Q: A phenylalanine sits on a helix of the target, a DUF7793 domain-containing protein from Bacteroidota, with a nanobody's side chains gathered around it.

The target sequence is: MKLLNEIKFNYGKVQLYESKLVRIEVFSGTIIGLAESKSMNDAIGTLSEGKECLILIVADEFAQFDRDTSDFSASEEGQRYTIGDALVVKSLSQKILANFYLKFNKPTKPTRIFTNEKEAAEWLLSLETK

The starting nanobody is: QVQLVESGGGLVQAGGSLRLSCAASGRTSSIDVMGWFRQAPGKEREFVAVVMWSRDYTDYAHSVKGRFTISRDNAKNTVYLQMNSLKPEDTAVYYCAVNVSPGNPLDFDYWGQGTQVTVSS

Here is the predicted structure of the unmutated complex.
């Protein structure tokens, strides 16, 4: 799948691929809060020219988040450009915790947790109706 | 950094009850989620129960739902696991775990040493 464009931050990057796939990578070393979350969301809108996207989120092992980030990600504003979200985690305990937050926040768009990035991307692409 | 100490394990007959406790110390103001996991000899670690620290929101493994109850006492920085209608297959070492904020929201950051629960027939 070909990378079309990207926007980089000190704490992560937002990458547009073919087929409306946007890959978000979150780096370690910075606590990701509401401001960072909004900036990444704005980057999605810029790259997509305001169109909805398939969102693939990959967090580095030591990425840190505050509670406002979880609330924002599930909110109407945070899902403004979202057809569906996939979050890639590495372990069972990560998957359990991520699913627990998912059940609590109850996002309105399709959202799933994976342990494999290829499977996550395949699931996201399956959400397209074309 | 958060330290976790489990207690309340022991030997109990099938059908009996036990209450596990997990006391947290250190930087406890950062606690966001606490949970219980267990591991039987020769098996993989499995999820048991989880509770959100600031809200009364919980989840359970299917195998324990209706029999086990997780609860918390924020004033004592302690989480409990009330285990009722115990079965021999509940025999395991039970581990307390905590996710902190800010931290890695994708995993539990600190784990206790474990407490043995043995259910005899």
């Amino acid at each position: 799948m070909k990378l079309l464009n990207e926007i980089k931050f000190n704490y992560g990057k937002v990458q547009l691929y073919e087929s409306k796939l946007v890959r978000i990578e979150v780096f370690s070393g910075t606590i990701i809060g509401l401001a960072e979350s909004k900036s990444m969301n704005d980057a999605i809108g810029t790259l997509s020219e305001g169109k909805e996207c398939l969102i693939l989120i990959v967090a580095d092992e030591f990425a840190q988040f505050d509670r406002d980030t979880s609330d924002f990600s599930a909110s109407e504003e945070g899902q403004r450009y979202t057809i569906g979200d996939a979050l890639v985690v590495k372990s069972l305990s990560q998957k359990i915790l991520a699913n627990f937050y998912l059940k609590f926040n109850k996002p309105t768009k399709p959202t799933r947790i994976f342990t494999n990035e290829k499977e996550a991307a395949e699931w996201l692409l399956s959400l397209e109706t074309k | 950094q958060v330290q976790l100490v489990e207690s309340g394990g022991g030997l109990v007959q099938a059908g009996g009850s036990l209450r596990l406790s997990c006391a947290a110390s250190g930087r406890t103001s950062s606690i966001d989620v606490m949970g219980w996991f267990r591991q039987a000899p020769g098996k993989e670690r499995e999820f048991v129960a989880v509770v959100m620290w600031s809200r009364d929101y919980t989840d359970y493994a299917h195998s324990v739902k209706g029999r086990f109850t997780i609860s918390r006492d924020n004033a004592k920085n302690t989480v409990y696991l009330q285990m009722n209608s115990l079965k021999p297959e509940d025999t395991a070492v039970y581990y307390c775990a905590v996710n902190v904020s800010p931290g890695n929201p994708l995993d539990f950051d600190y784990w206790g040493q474990g407490t043995q629960v043995t259910v005899s027939s």

What surrounds that residue?

A: It is the target's Phe100, on a helical stretch from Leu92 to Phe104. The site also includes a loop around Phe65, followed by Arg67. Numbering is sequential along each chain, without an antibody scheme. All structures and effects here come from comparing computed models, not from measurements.

Q: What does V33A do to the starting design?

A: The binder's Val33, in CDR1, rests against the target's Leu97, Phe100 and Tyr101. Predicted affinity falls sharply, and no reliable pose emerges. Alanine is probably too small to fill that hydrophobic spot.

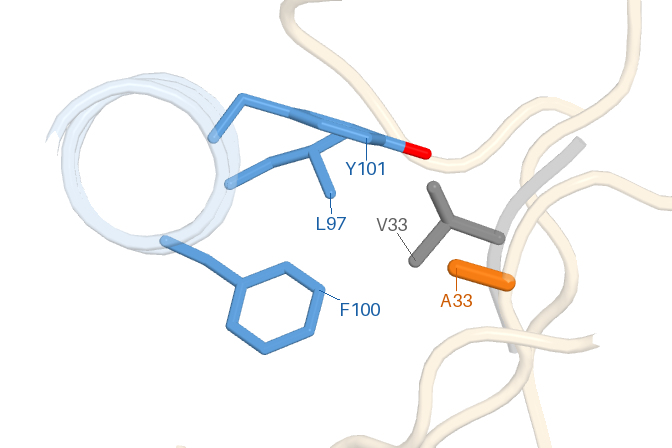
V33A beside the target's Leu97, Phe100 and Tyr101, with the old side chain gray, the new one orange and target residues blue. Throughout, dashed lines are the polar contacts of just the one model drawn; the discussion ignores those that don't recur across predictions.

Q: And R55G+L106G?

A: Arg55 in CDR2 lies against the target's Phe104, and Leu106 in CDR3 against its Leu87. The pair is expected to hurt badly, leaving the binding mode uncertain. Glycines remove packing surface and can loosen loops, though either mutation could be responsible.

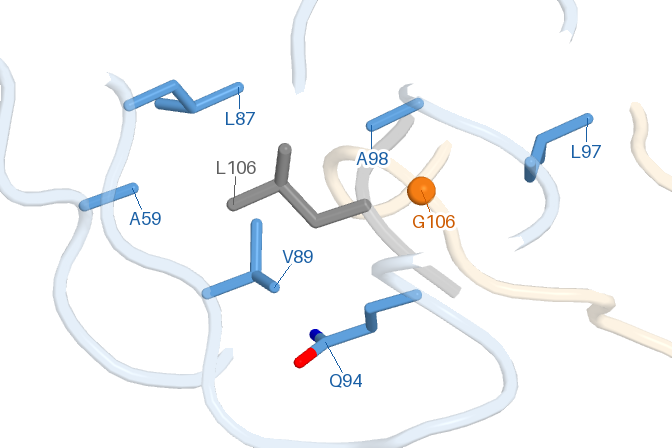
L106G with target residues including Leu87, Gln94 and Leu97.

Q: How about S54W+Y57L?

A: In CDR2, Ser54 has no consistent contact, while Tyr57 meets the target's Phe100, Lys103 and Phe104 and hydrogen-bonds to the backbone of the latter two. Predicted affinity falls. Trp54 only grazes the target's Arg67, and Leu57 keeps the phenylalanines but loses Lys103 and the hydrogen bonds. Reduced coverage of the helix may explain it, but the mutations are not separated.

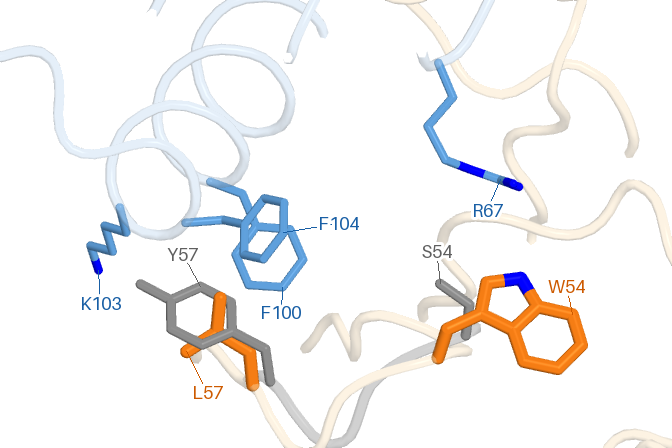
S54W+Y57L near the target's Arg67, Phe100, Lys103 and Phe104.

Q: What happens with N99M?

A: Asn99 in CDR3 touches the target's Leu97 and hydrogen-bonds to its Tyr101. Predicted affinity is about level. Methionine packs against both, and the binder's Leu106 reaches Tyr101, but other contacts go, including a backbone hydrogen bond to the target's Phe65. Gains and losses seem to cancel, and the starting design remains the running best.

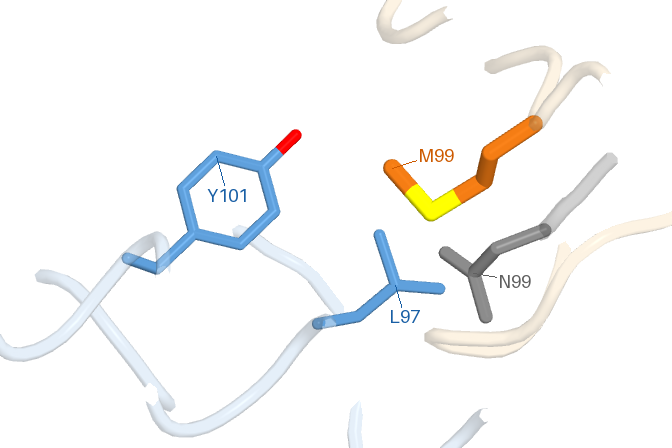
N99M beside the target's Leu97 and Tyr101.

Q: What about V33P?

A: This again replaces the valine facing the target's Leu97, Phe100 and Tyr101. A steep fall in affinity is predicted, with no dependable pose. Proline is near valine in size, but its ring restricts the backbone and removes an amide hydrogen, which may distort this spot.

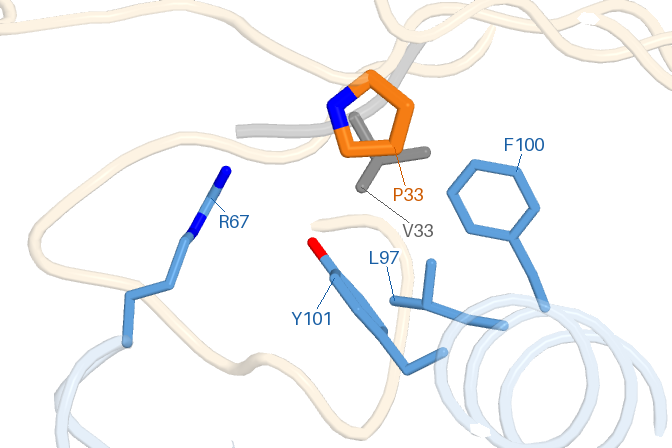
V33P with the target's Arg67, Leu97, Phe100 and Tyr101.

Q: And V33L+N99K?

A: Both original residues contact the target's Leu97 and Tyr101, and the valine also meets Phe100. The variant is expected to hurt greatly, and the model cannot place it with confidence. Leucine may crowd the site, or lysine may bring charge into a sheltered space.

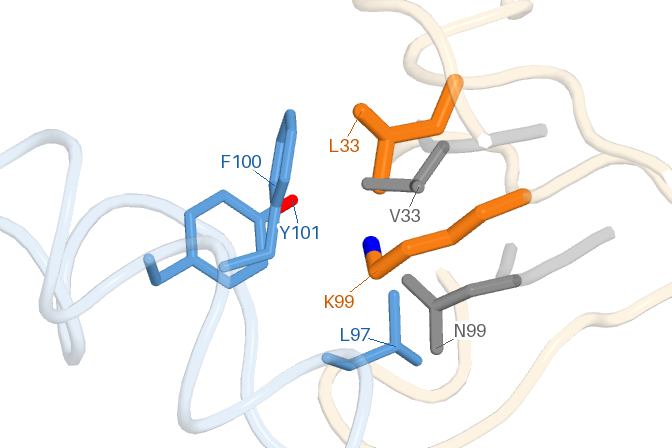
V33L+N99K near the target's Leu97, Phe100 and Tyr101.

Q: How does R55H+G103R fare?

A: Arg55 leans on the target's Phe104, and Gly103 in CDR3 makes a backbone hydrogen bond with its Phe65. Predicted affinity hardly moves, so neither mutation is kept. His55 retains the Phe104 contact, Arg103 just brushes Phe65, and the binder's Leu106 leaves the target's Leu87. Position 55 apparently does not require arginine.

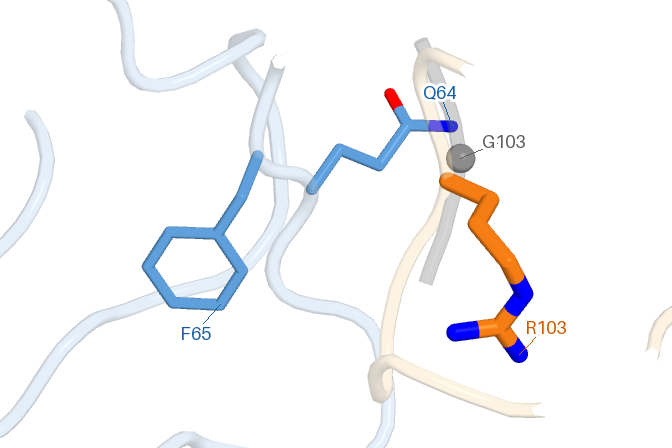
G103R beside the target's Gln64 and Phe65.

Q: What does I31N do?

A: Ile31 in CDR1 hydrogen-bonds through its backbone to the target's Arg67. Predicted affinity drops a long way, and no trustworthy pose remains. The contacts do not explain this, since asparagine offers the same backbone. Isoleucine may support the loop's shape.

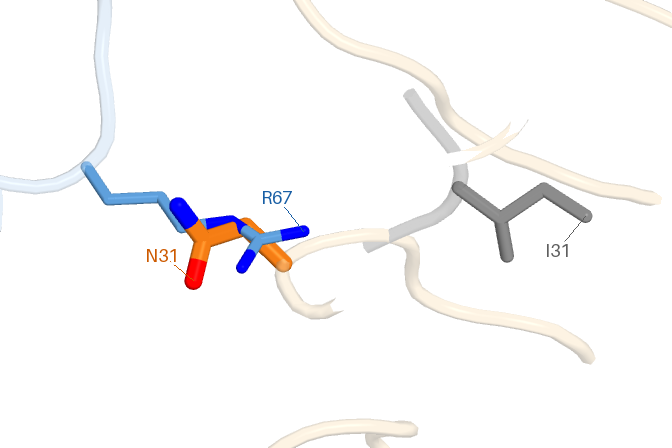
I31N near the target's Arg67, with the variant laid onto the earlier design's pose.

Q: And S101R+P105H?

A: In CDR3, Ser101 skims the target's Asp66 and Arg67, and Pro105 sits against its Phe65. Predicted affinity rises, making this the running best. Arg101 lies along Arg67 despite their like charges, and His105 meets the target's Gln64. The binder's Asp107 gains a hydrogen bond to the backbone of the target's Gln94, while earlier contacts with Ile31, Phe65 and Leu87 on the target disappear. The loop seems to settle differently, and neither mutation can take sole credit.

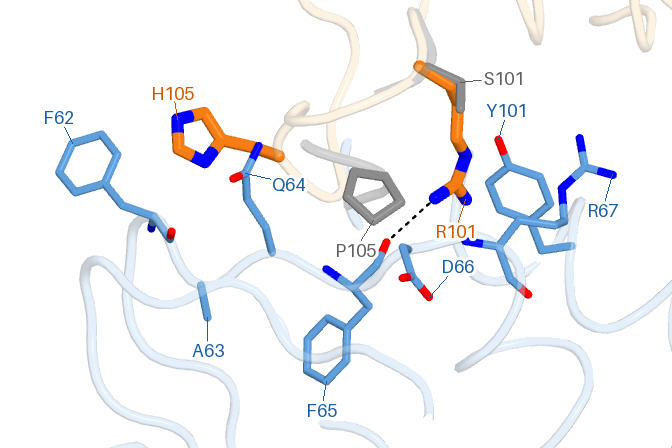
S101R+P105H near the target's Gln64, Phe65 and Arg67, with the old binder laid onto the new pose.

Q: On that background, what about V50I+D107V?

A: Val50 in CDR2 touches the target's Phe100, and Asp107 in CDR3 hydrogen-bonds to its Ser93 and the Gln94 backbone. The pair is expected to help, and both join the running best. Ile50 stays on Phe100, while Val107 only lightly touches Ser93 and Leu97. The binder's Asn104 and His105 now hydrogen-bond to the target's Phe65 backbone, and framework Phe37 shifts to its Leu92. Releasing the aspartate's bonds may let CDR3 sit better.

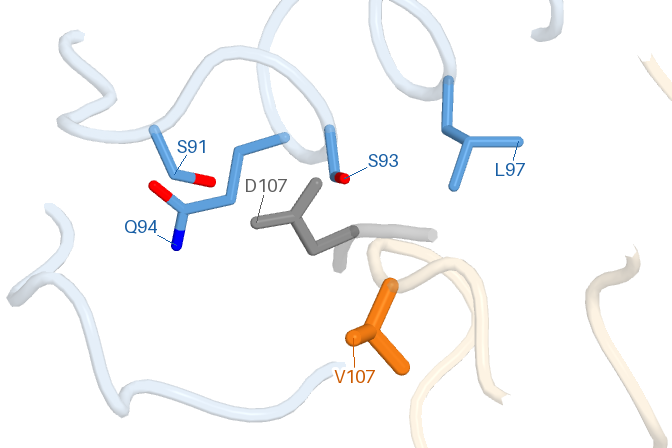
D107V beside the target's Ser93, Gln94 and Leu97.

Q: How about N104K+F108M?

A: Both lie in CDR3. Asn104 contacts the target's Gln64 and hydrogen-bonds to its Phe65 backbone, while Phe108 covers Ser93 and Leu97. Predicted affinity falls heavily. Met108 keeps those neighbours, but Lys104 scarcely reaches Gln64, and the binder's His105 and Leu106 also lose their hold on Phe65. A weakened grip on that target loop is a plausible cause.

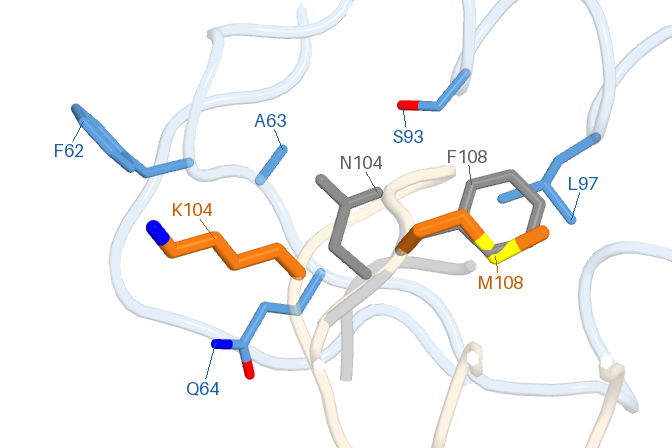
N104K+F108M near the target's Gln64, Ser93 and Leu97, with the old binder laid onto the new pose.

Q: What does Y57F do?

A: Tyr57 lies against the target's Phe100, Lys103 and Phe104, with hydrogen bonds to the backbone there. Predicted affinity rises, and Phe57 enters the running best. It keeps the same packing without those bonds. The ring therefore seems to be what matters, and the hydroxyl may cost more to strip of water than its bonds repay.

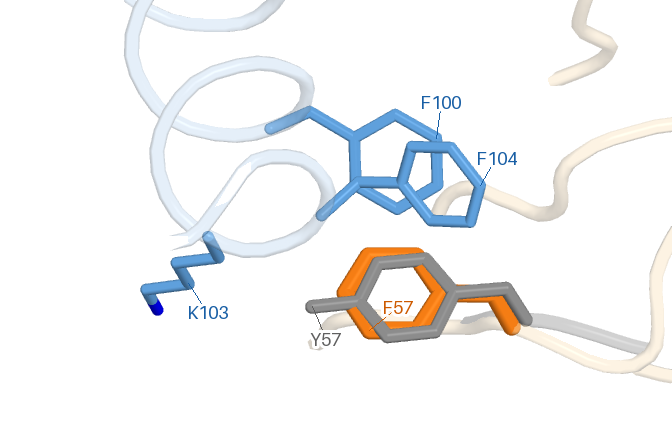
Y57F against the target's Phe100, Lys103 and Phe104.

Q: And the reversal V107D?

A: Val107 makes only glancing contact with the target's Ser93 and Leu97. Restoring aspartate is expected to hurt. It regains the Ser93 hydrogen bond, but the binder's Asn104 and His105 lose theirs to the target's Phe65, and Phe37 leaves the target's Leu92. This isolates a preference for valine, probably through how the rest of CDR3 sits.

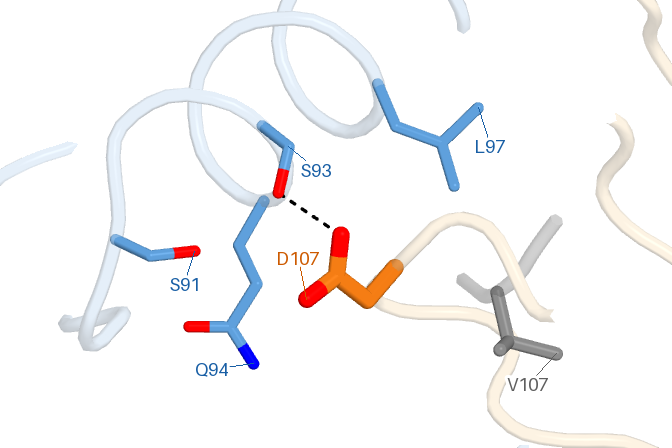
V107D beside the target's Ser93, Gln94 and Leu97.

Q: What about N99K+V107D?

A: In the running best, Asn99 is only just in reach of the target's Tyr101, and Val107 of its Ser93 and Leu97. Affinity is predicted to fall. Lys99 meets Leu97 and Asp107 bonds to Ser93, but the binder loses Asp32's salt bridge to Arg67 and His105's backbone bond to Phe65. Since V107D alone is expected to hurt, lysine's share is unclear.

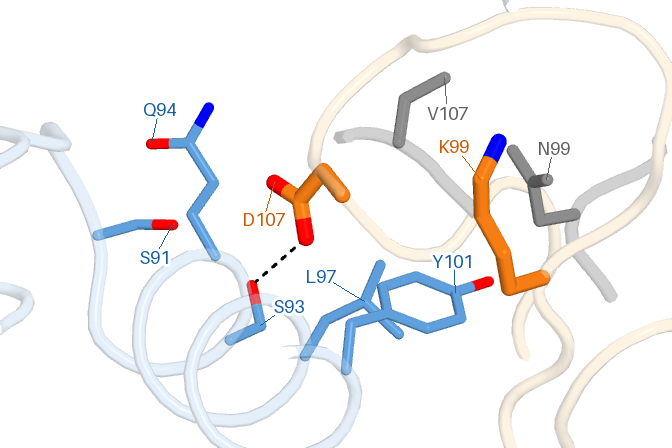
N99K+V107D near the target's Ser93, Gln94, Leu97 and Tyr101.

Q: How does M52G fare?

A: Met52 in CDR2 nestles among the target's Phe100, Tyr101 and Phe104. The predicted loss of affinity is large. Glycine retains only a faint touch on Phe100, and the binder's Asp59 stops packing against Phe100 and Lys103. Removing the long, flexible side chain probably leaves a hollow between the aromatic rings.

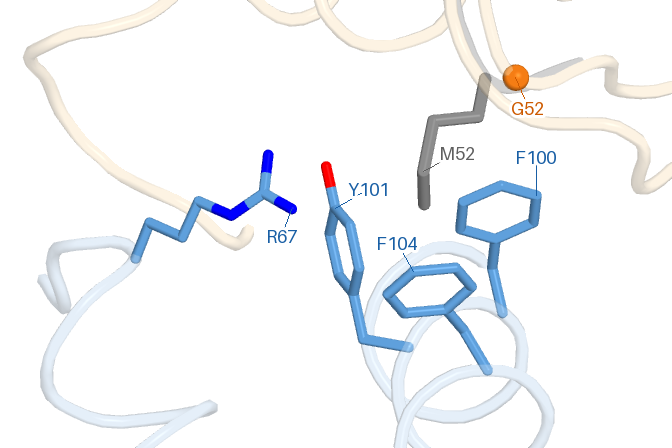
M52G with the target's Arg67, Phe100, Tyr101 and Phe104.

Q: And V33E?

A: Val33 still sits against the target's Leu97, Phe100 and Tyr101. Predicted affinity falls. Glutamate forms a salt bridge with the target's Arg67 and a hydrogen bond to Tyr101, but gives up Leu97 and Phe100, and the binder's Asp32 loses its own Tyr101 bond. As with the other replacements here, valine's compact, branched, nonpolar shape seems to fit better.

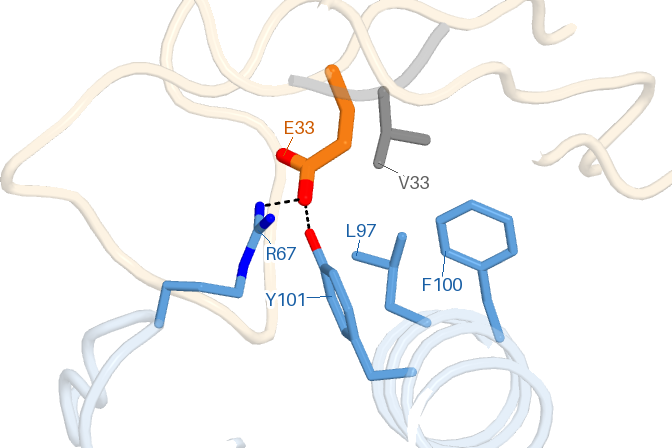
V33E with the target's Arg67, Leu97, Phe100 and Tyr101.

Q: What happens with R101S+V107D?

A: Arg101 lies along the target's Arg67 and now makes a salt bridge with its Asp68, while Val107 grazes Ser93 and Leu97. The pair is expected to hurt. Serine loses the bridge and hardly reaches Arg67. Asp107 again bonds to Ser93 as the binder's Asn104 lets go of Phe65. V107D could account for the decline, so the arginine's value stays uncertain.

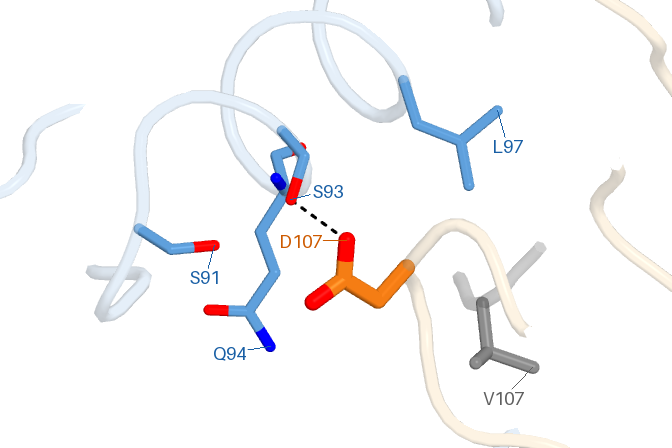
V107D, from the paired variant, beside the target's Ser93, Gln94 and Leu97.

Q: And F108M alone?

A: Phe108 covers the target's Ser93 and Leu97. Predicted affinity falls. Methionine keeps only Leu97, while the binder's Val33 loses Leu97 and its Phe37 loses Leu92. The rigid ring may brace the neighbouring contacts. The larger fall with N104K+F108M suggests the lysine added harm, although that background still had Tyr57.

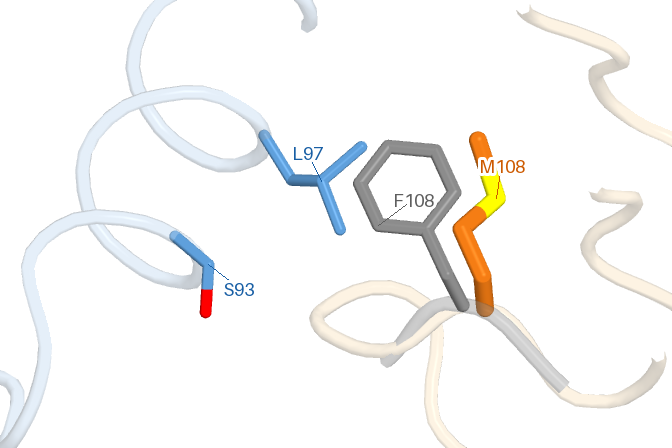
F108M beside the target's Ser93 and Leu97.

Q: Which design is best overall?

A: The one carrying V50I+Y57F+S101R+P105H+D107V. Its predicted affinity is far above the start, and its interface is modelled with confidence.

Its sequence is: QVQLVESGGGLVQAGGSLRLSCAASGRTSSIDVMGWFRQAPGKEREFVAIVMWSRDFTDYAHSVKGRFTISRDNAKNTVYLQMNSLKPEDTAVYYCAVNVRPGNHLVFDYWGQGTQVTVSS

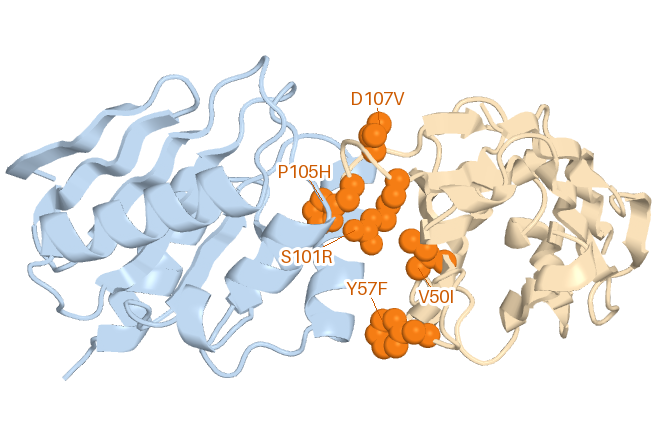
The whole final complex, with the target pale blue, the binder pale orange and side chains that differ from the start as orange spheres.

Q: What does this target want from a binder?

A: The predictions favor close, nonpolar packing along the target helix bearing Leu97, Phe100, Tyr101 and Phe104. On the binder, that means compact valine at 33, a long hydrophobic side chain such as methionine at 52, and phenylalanine at 57 and 108. Ile50 and Leu106 add to this surface, though neither is tested alone.

Around it, the favored design pairs the binder's Asp32, Asp59 and Arg101 with the target's Arg67, Lys103 and Asp68, respectively. The binder's Asn104 and His105 hold the target's Phe65 backbone, an arrangement that accompanies valine rather than aspartate at 107.

The predictions argue against shrinking the central side chains, placing proline or glutamate at 33, or swapping Ile31 for asparagine. They also caution against valuing polar bonds for their own sake: at 33, 57 and 107, the nonpolar residue is expected to bind better than the one that forms hydrogen bonds.